The starting design is a 120-residue nanobody (VHH) that finds no well-defined position on its target, a lipocalin-like protein from Nocardiaceae. Every structure and outcome here comes from computation, and none from measurement.

Target sequence: MSEPSSIIGTWFHSYEEDTDTARVYRPRGFPFPRSRGRPGFEFRQDGTYVEYDGGPDDRGRARVGQWQDLGDGRVRTVLPEADPTPHVRTVLSVDDEVLTLDGP

Starting nanobody: QLQLQESGPGLVKPSETLSLTCTVSGGSVSTLVHPWGWIRQPPGKGLEWIGHILGNLRPSYNPSLENRVTISVDTSKNQFSLKLSSVTAADTAVYYCARMDGNNKDFDHRGQGTLVTVSS

Modelled complex:
Amino acid sequence: MSEPSSIIGTWFHSYEEDTDTARVYRPRGFPFPRSRGRPGFEFRQDGTYVEYDGGPDDRGRARVGQWQDLGDGRVRTVLPEADPTPHVRTVLSVDDEVLTLDGP
Amino acid sequence: QLQLQESGPGLVKPSETLSLTCTVSGGSVSTLVHPWGWIRQPPGKGLEWIGHILGNLRPSYNPSLENRVTISVDTSKNQFSLKLSSVTAADTAVYYCARMDGNNKDFDHRGQGTLVTVSS
């Protein structure tokens, strides 16, 4: 029986797999090619949203905010200390190996 | 106060399509947190996962059934549905709709179940 899927978890940008219309994210532990840094984010079940900037140092910075399930495959995120402007993204697909969002 | 209720015919002839609908109240079928699924229990046997869907995204299906199964969502009615084609007597079972647990391949809430009998 395959594991049920959810957006809950930590996702890192697999920009090598992006298309014209979609941005691709992979879970922690995915065998990414070596890169300068790898930005990502985390959706927590309690509504917490974390964004990892993947900066040039080995320890990228984490910024904490909130996310909200809007329904119809959309989510809203906000990072009030960094940028209080909310952002809305459409989830195109998700399973336990990959998350795809609308882009750019 | 999440509630799930199955509806659909209890008797289906062999070779026809079994069609069930789950009406959800106290939650949204379009959530991205919990998949919505169908499971069944044939007489005297254990539960068998049929498939699930997260929001209105592409469904996941039990590989043994995937060529005969369609799961879909109607967000306007807050319902999700099961179609199982080309049924035989082996498809006789109690069918449940459920909210799936994303981490354990299990469910945390299900409907009462509905018996579907496949018979001539």

Residues are numbered sequentially along each chain, without an antibody numbering scheme. All substitutions are in the binder, and each variant is built on and compared with the current lead, the best design so far.

L32→F, in CDR1, reduces predicted binding. A branched aliphatic side chain becomes a larger aromatic one, but neither design docks reliably, so contacts cannot explain the difference.

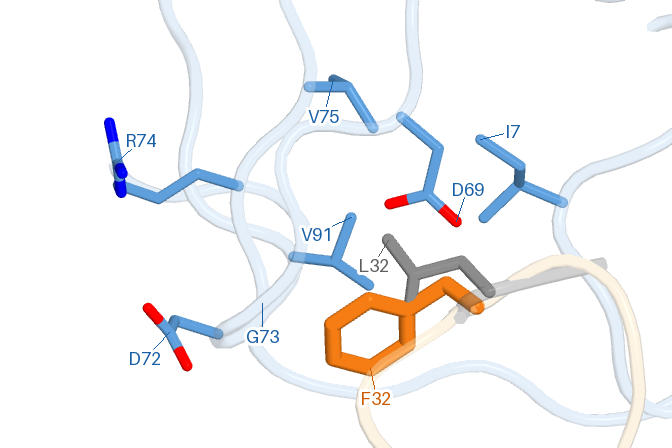
L32→F with target I7, D69, G73 and V91, showing the old side chain in gray, the new one in orange and target residues in blue. In every panel, a dashed line is a polar contact in that particular model; the description keeps to bonds found in a majority of the models.

L54→W, in CDR2, gives a poorer predicted binder. Tryptophan offers more hydrophobic surface and demands more room, and the placement of the nanobody stays uncertain.

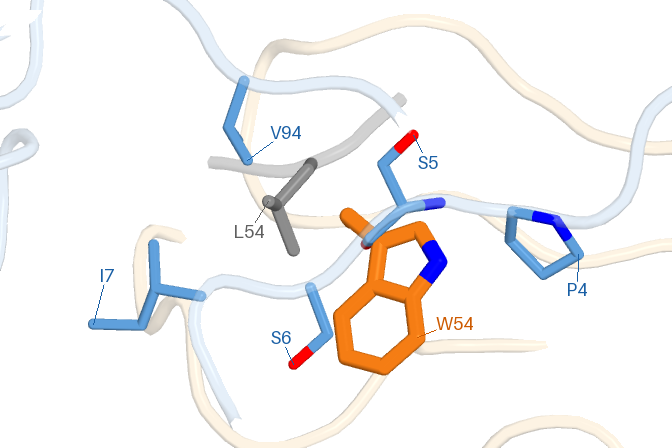
L54→W with target P4, S5, S6, I7 and V94.

With L32→H/L57→F, predicted binding is reduced. CDR1 becomes more polar while CDR2 gains an aromatic ring. There is no dependable interface to inspect, and the two effects cannot be separated.

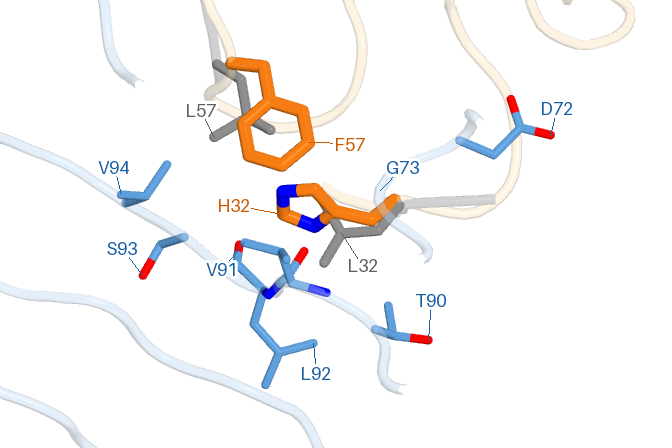
L32→H/L57→F with target D72, G73 and T90 to V94, the old binder laid onto the new pose.

L54→K/K105→L also reduces predicted binding. The pair in effect moves a positive charge from CDR3 to CDR2, without settling the nanobody on any site.

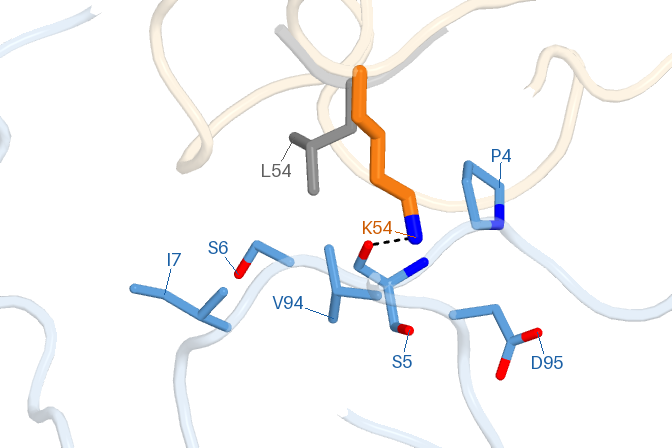
L54→K with target P4 to I7, V94 and D95.

The CDR1 variant V33→G/P35→L is a poorer predicted binder. Adding glycine and removing proline could both loosen the loop, though the pose is too uncertain to support an explanation. The starting design remains the current lead.

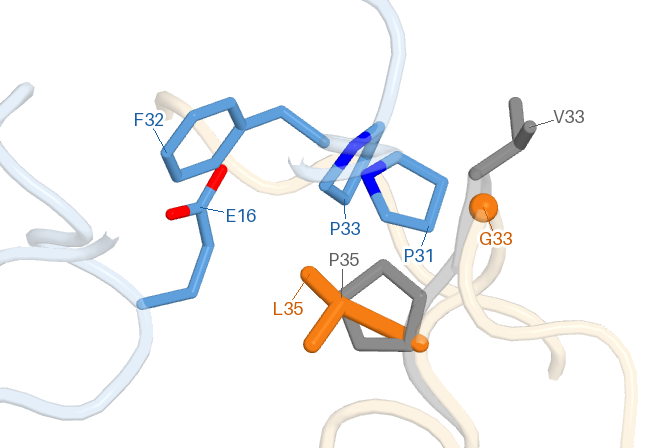
V33→G/P35→L with target E16, P31, F32 and P33, the old binder laid onto the new pose.

S60→K, in CDR2, improves predicted binding. The previously unplaced nanobody now has a credible pose, with K60 resting against target D95 at the end of a strand. Lysine is long and positively charged, so it plausibly suits the acidic patch formed by target D95 and D96 better than a short, neutral serine. This variant becomes the current lead.

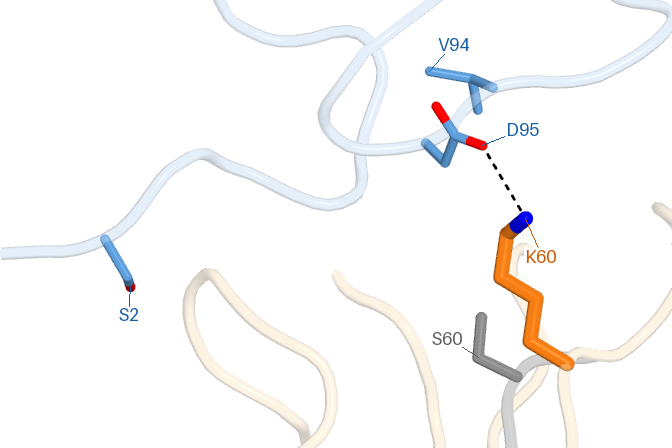
S60→K with target S2, V94 and D95.

L57→F/N103→R improves predicted binding again. Binder L57 lay against target V91 and S93, and the broader phenylalanine covers L92 and V94 as well. In CDR3, N103 only grazed target S2 and E3, and R103 has no consistent partner. Elsewhere, binder L54 gains contact with target V94, while binder V33 loses target Q45.

The contacts suggest that a flat ring suits this largely hydrophobic stretch of the target, although this variant cannot apportion the credit. Both substitutions are carried forward.

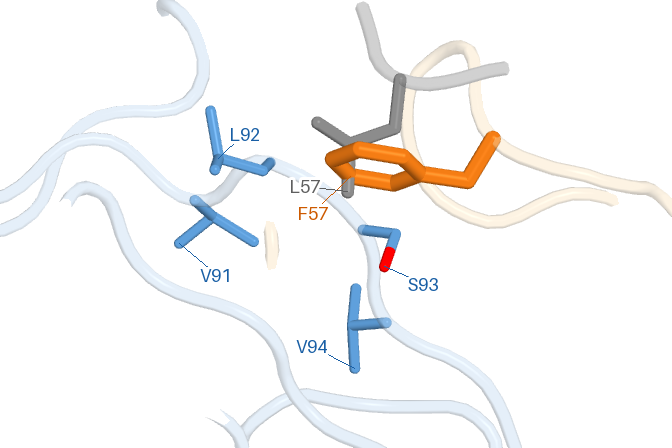
L57→F with target V91, L92, S93 and V94.

S28→R/L32→F makes a much poorer predicted binder. In the current lead, binder S28 hydrogen-bonds to the backbone of target G71. Binder L32 nestles among target I7, D69, G73 and V91, while its backbone hydrogen-bonds to target S6, D69 and the backbone of I7. The variant loses its defined pose altogether. Phenylalanine may fit badly in so closely surrounded a position, which agrees with L32→F alone, but the arginine could contribute too.

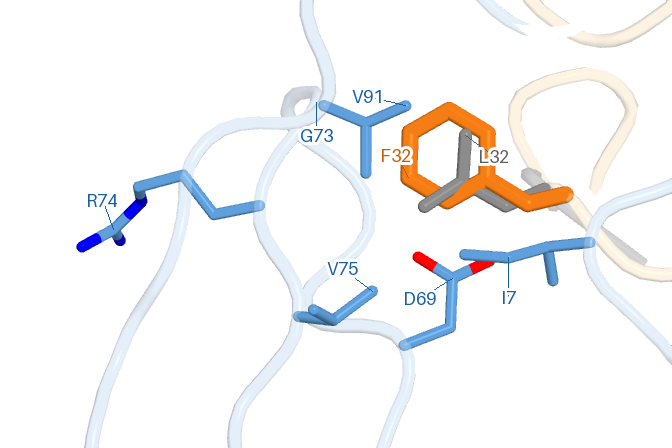
L32→F with target I7, D69, G73, R74, V75 and V91.

N104→L, in CDR3, leaves predicted binding essentially unchanged. Neither side chain makes lasting contact with the target, so the added hydrophobic surface seems to have nothing to cover. Binder L54 loses its contact with target V94 at little apparent cost. The current lead keeps N104.

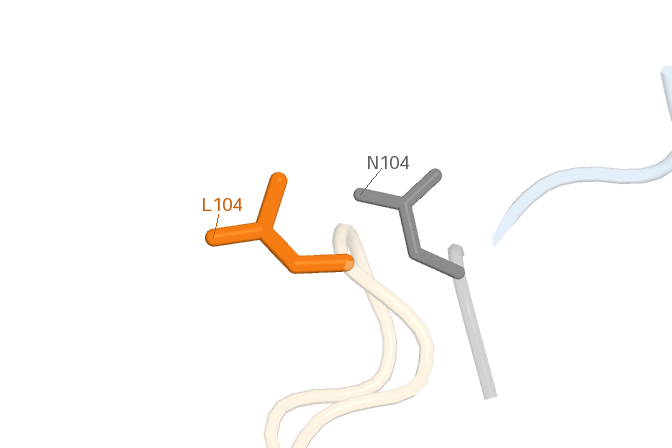
N104→L, with no target residue near enough to be drawn.

P35→S/K105→T yields a better predicted binder. In CDR1, P35 had no regular partner, whereas S35 hydrogen-bonds to the backbone of target S5. Binder position 105 has no sustained contact as either lysine or threonine. Packing is also gained between binder V33 and target Q45, binder K60 and target D95, and binder M100 and target P4.

Unlike proline, serine can donate hydrogen bonds, which may help it hold the target's N-terminal loop. An indirect effect of T105 is also possible. The current lead now includes both substitutions.

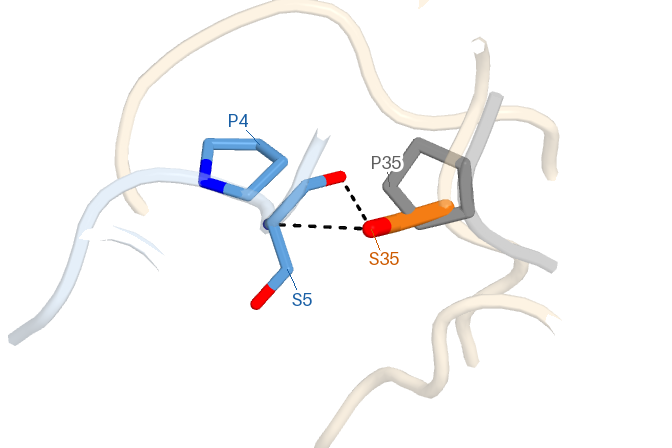
P35→S with target P4 and S5.

With H34→Y/F57→L, predicted binding is reduced. In CDR1, H34 only brushed target S5 and Q45, and Y34 forms a hydrogen bond to Q45. Binder L57, however, keeps only target V91 and S93, giving up L92 and V94, and the salt bridge from binder K60 to target D96 disappears. The losses along this stretch appear to outweigh the new hydrogen bond.

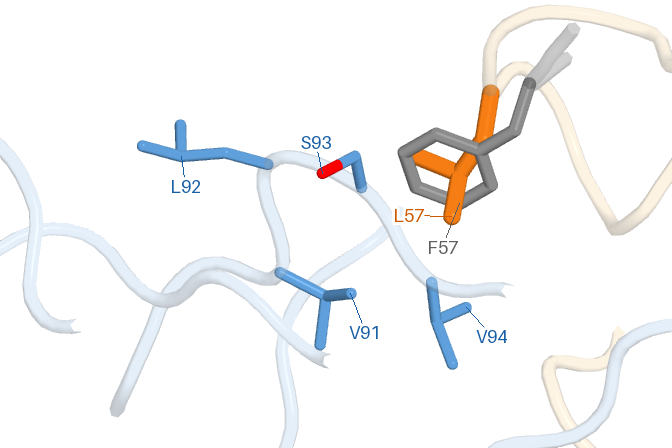
F57→L with target V91, L92, S93 and V94.

T31→E, in CDR1, sharply reduces predicted binding. Threonine hydrogen-bonds to target D69, whereas glutamate makes only glancing contact with it. The hydrogen bond from binder S30 to the backbone of target G71 is also lost, as is the packing of binder R103 against target E3. The likely cause is that a small hydrogen-bond donor has given way to a longer, negatively charged group, which the aspartate would repel.

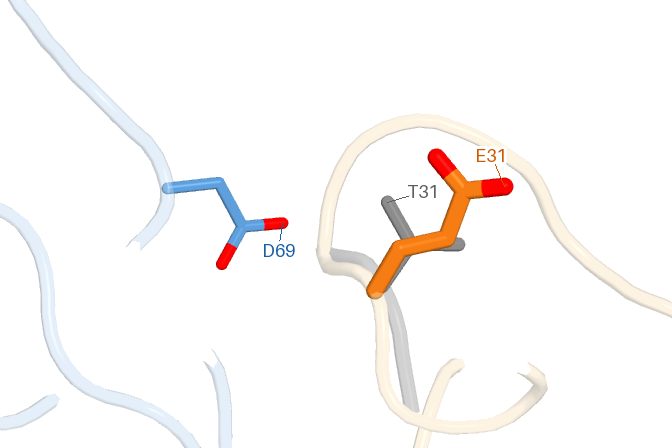
T31→E with target D69.

H34→Y/N104→L leaves predicted binding about where it was. Binder Y34 again replaces histidine's faint contacts with a hydrogen bond to target Q45, and binder L104 lies against target M1, as N104 does in the current lead. Binder R103 loses both its packing and its salt bridge with target E3. The variant is not kept, but its tolerance of Y34 points to F57→L as the more probable liability in H34→Y/F57→L.

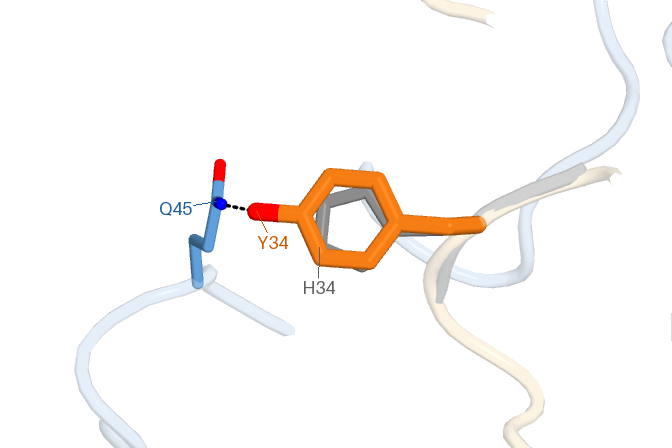
H34→Y with target Q45.

F57→L/K60→S gives a far poorer predicted binder. Leucine again fails to cover target L92 and V94. Binder K60 lay against target D95 and formed salt bridges with both D95 and D96, whereas serine merely skims target S2 and S5. The hydrogen bond from binder S30 to target G71 and the packing of binder R103 against target E3 go as well. The drop is larger than with H34→Y/F57→L, which, together with the earlier gain from S60→K alone, suggests that the charge pairing matters considerably.

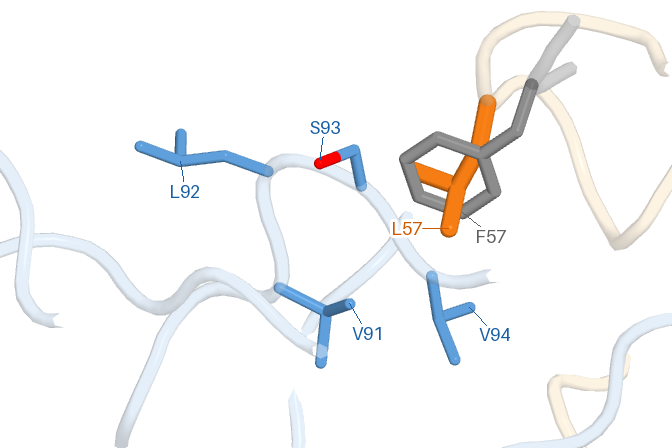
F57→L with the target stretch from V91 to V94.

T105→P, in CDR3, reduces predicted binding. Neither residue engages the target consistently, yet packing is lost between binder K60 and target D95, binder M100 and target P4, and binder R103 and target E3. Proline restricts the backbone and removes an amide hydrogen, so it may reshape CDR3 and shift how the nanobody sits. A position can thus matter without having contacts of its own.

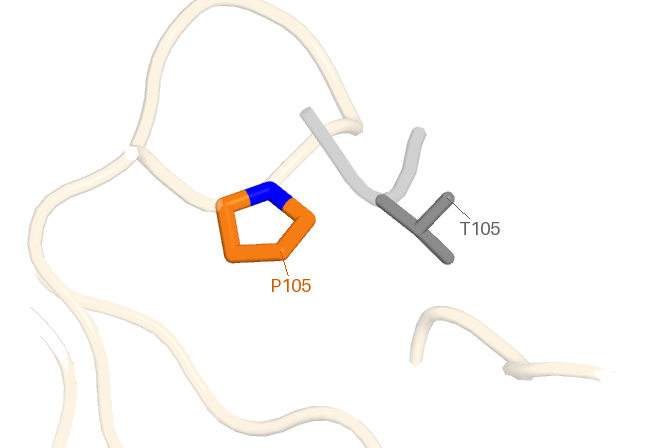
T105→P, the old binder laid onto the new pose, with no target residue near enough to be drawn.

With L32→F/R103→Y, predicted binding is greatly reduced. Binder L32 was packed among target I7, D69, G73 and V91, with its backbone hydrogen-bonded to I7 and D69, and binder R103 formed a salt bridge with target E3. The variant can no longer be placed reliably. Tyrosine's share is unknown, but every variant that replaces L32 has fared worse, suggesting that the site suits leucine's size and shape.

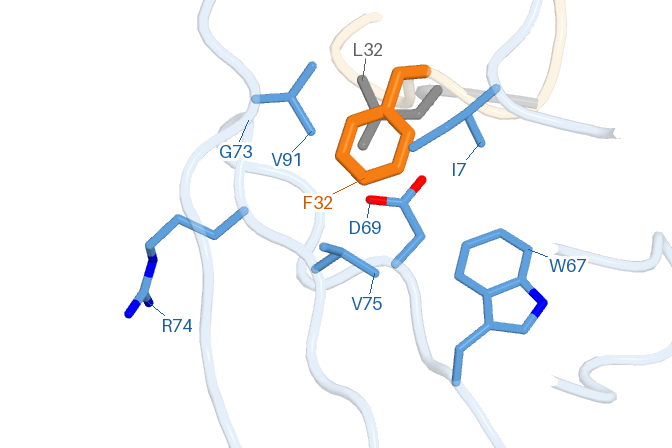
L32→F with target I7, W67, D69, G73 and V91.

N104→L alone, now on the lead containing S35 and T105, makes no appreciable difference to predicted binding. Asparagine and leucine both rest against target M1, and binder R103 again loses its packing and salt bridge with target E3. That salt bridge therefore seems either dispensable or offset by the leucine. Since H34→Y/N104→L behaves similarly, the hydrogen bond from Y34 probably adds little. The current lead stands.

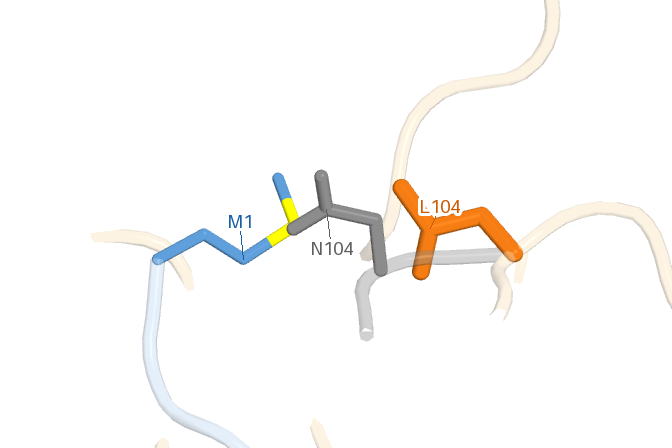
N104→L with target M1.

F57→L/R103→N produces a poorer predicted binder. Binder L57 reaches target V91 and S93 but no longer L92 or V94, and binder L54 also loses target V94. At binder position 103, packing and a salt bridge with target E3 give way to a marginal contact with target P4. The two substitutions are not separated here, but the tolerated loss of that salt bridge in other variants makes the missing ring the likelier cause.

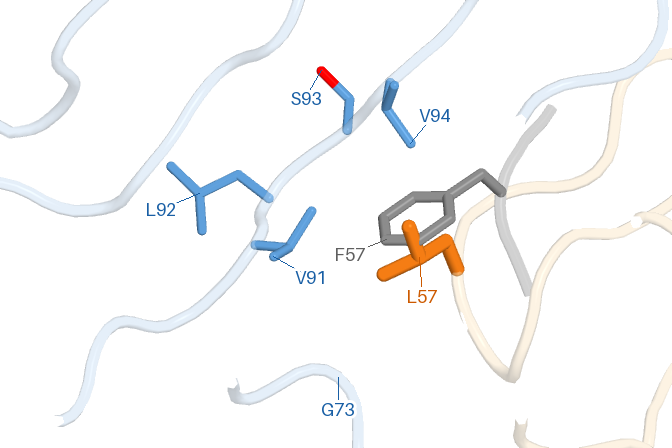
F57→L with target G73 and V91 to V94.

The best design overall carries P35→S/L57→F/S60→K/N103→R/K105→T. It is a far better predicted binder than the starting nanobody, although confidence in its modelled interface is only moderate.

Final nanobody: QLQLQESGPGLVKPSETLSLTCTVSGGSVSTLVHSWGWIRQPPGKGLEWIGHILGNFRPKYNPSLENRVTISVDTSKNQFSLKLSSVTAADTAVYYCARMDGRNTDFDHRGQGTLVTVSS

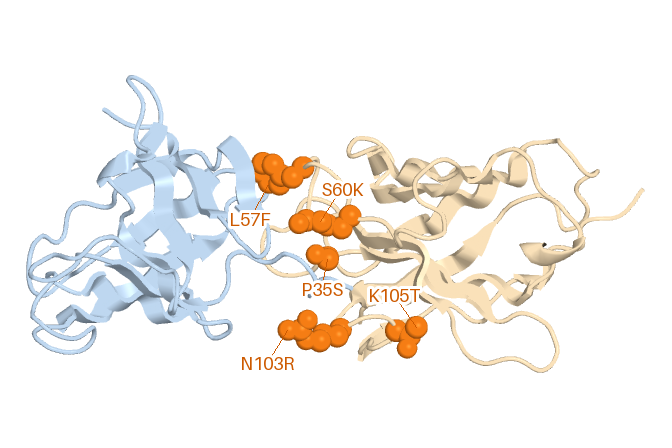
The whole final complex, with the target in pale blue, the binder in pale orange and the side chains that differ from the start as orange spheres.

Against this target, the predictions favor a CDR1 that combines close aliphatic packing with small polar side chains. Binder L32 sits among target I7, D69, G73 and V91, and binder V33 lies against target I8, Q45 and W67, both also making backbone hydrogen bonds. Around them, binder T31 hydrogen-bonds to target D69, and binder S30 and S35 to the backbones of target G71 and S5, respectively.

In CDR2, they favor a long, positively charged side chain at position 60, facing target D95 and D96, and an aromatic ring at position 57, spread across target V91 to V94. The case for lysine includes a single substitution, while that for phenylalanine is inferred from paired ones. Binder L54 adds packing against target S5, S6 and V94.

The target's N-terminus supplies the remaining contacts: its M1 meets binder W49 and N104, its P4 meets binder H52 and M100, and its E3 meets binder R103. The predictions appear more forgiving here, accepting leucine at binder position 104 even with the salt bridge to target E3 lost. What they disfavor in the binder is a negative charge at 31, a bulky ring at 32, a return to leucine at 57 or serine at 60, and proline at 105. Tryptophan at 54 is also disfavored, though only on the evidence of a design without a settled pose.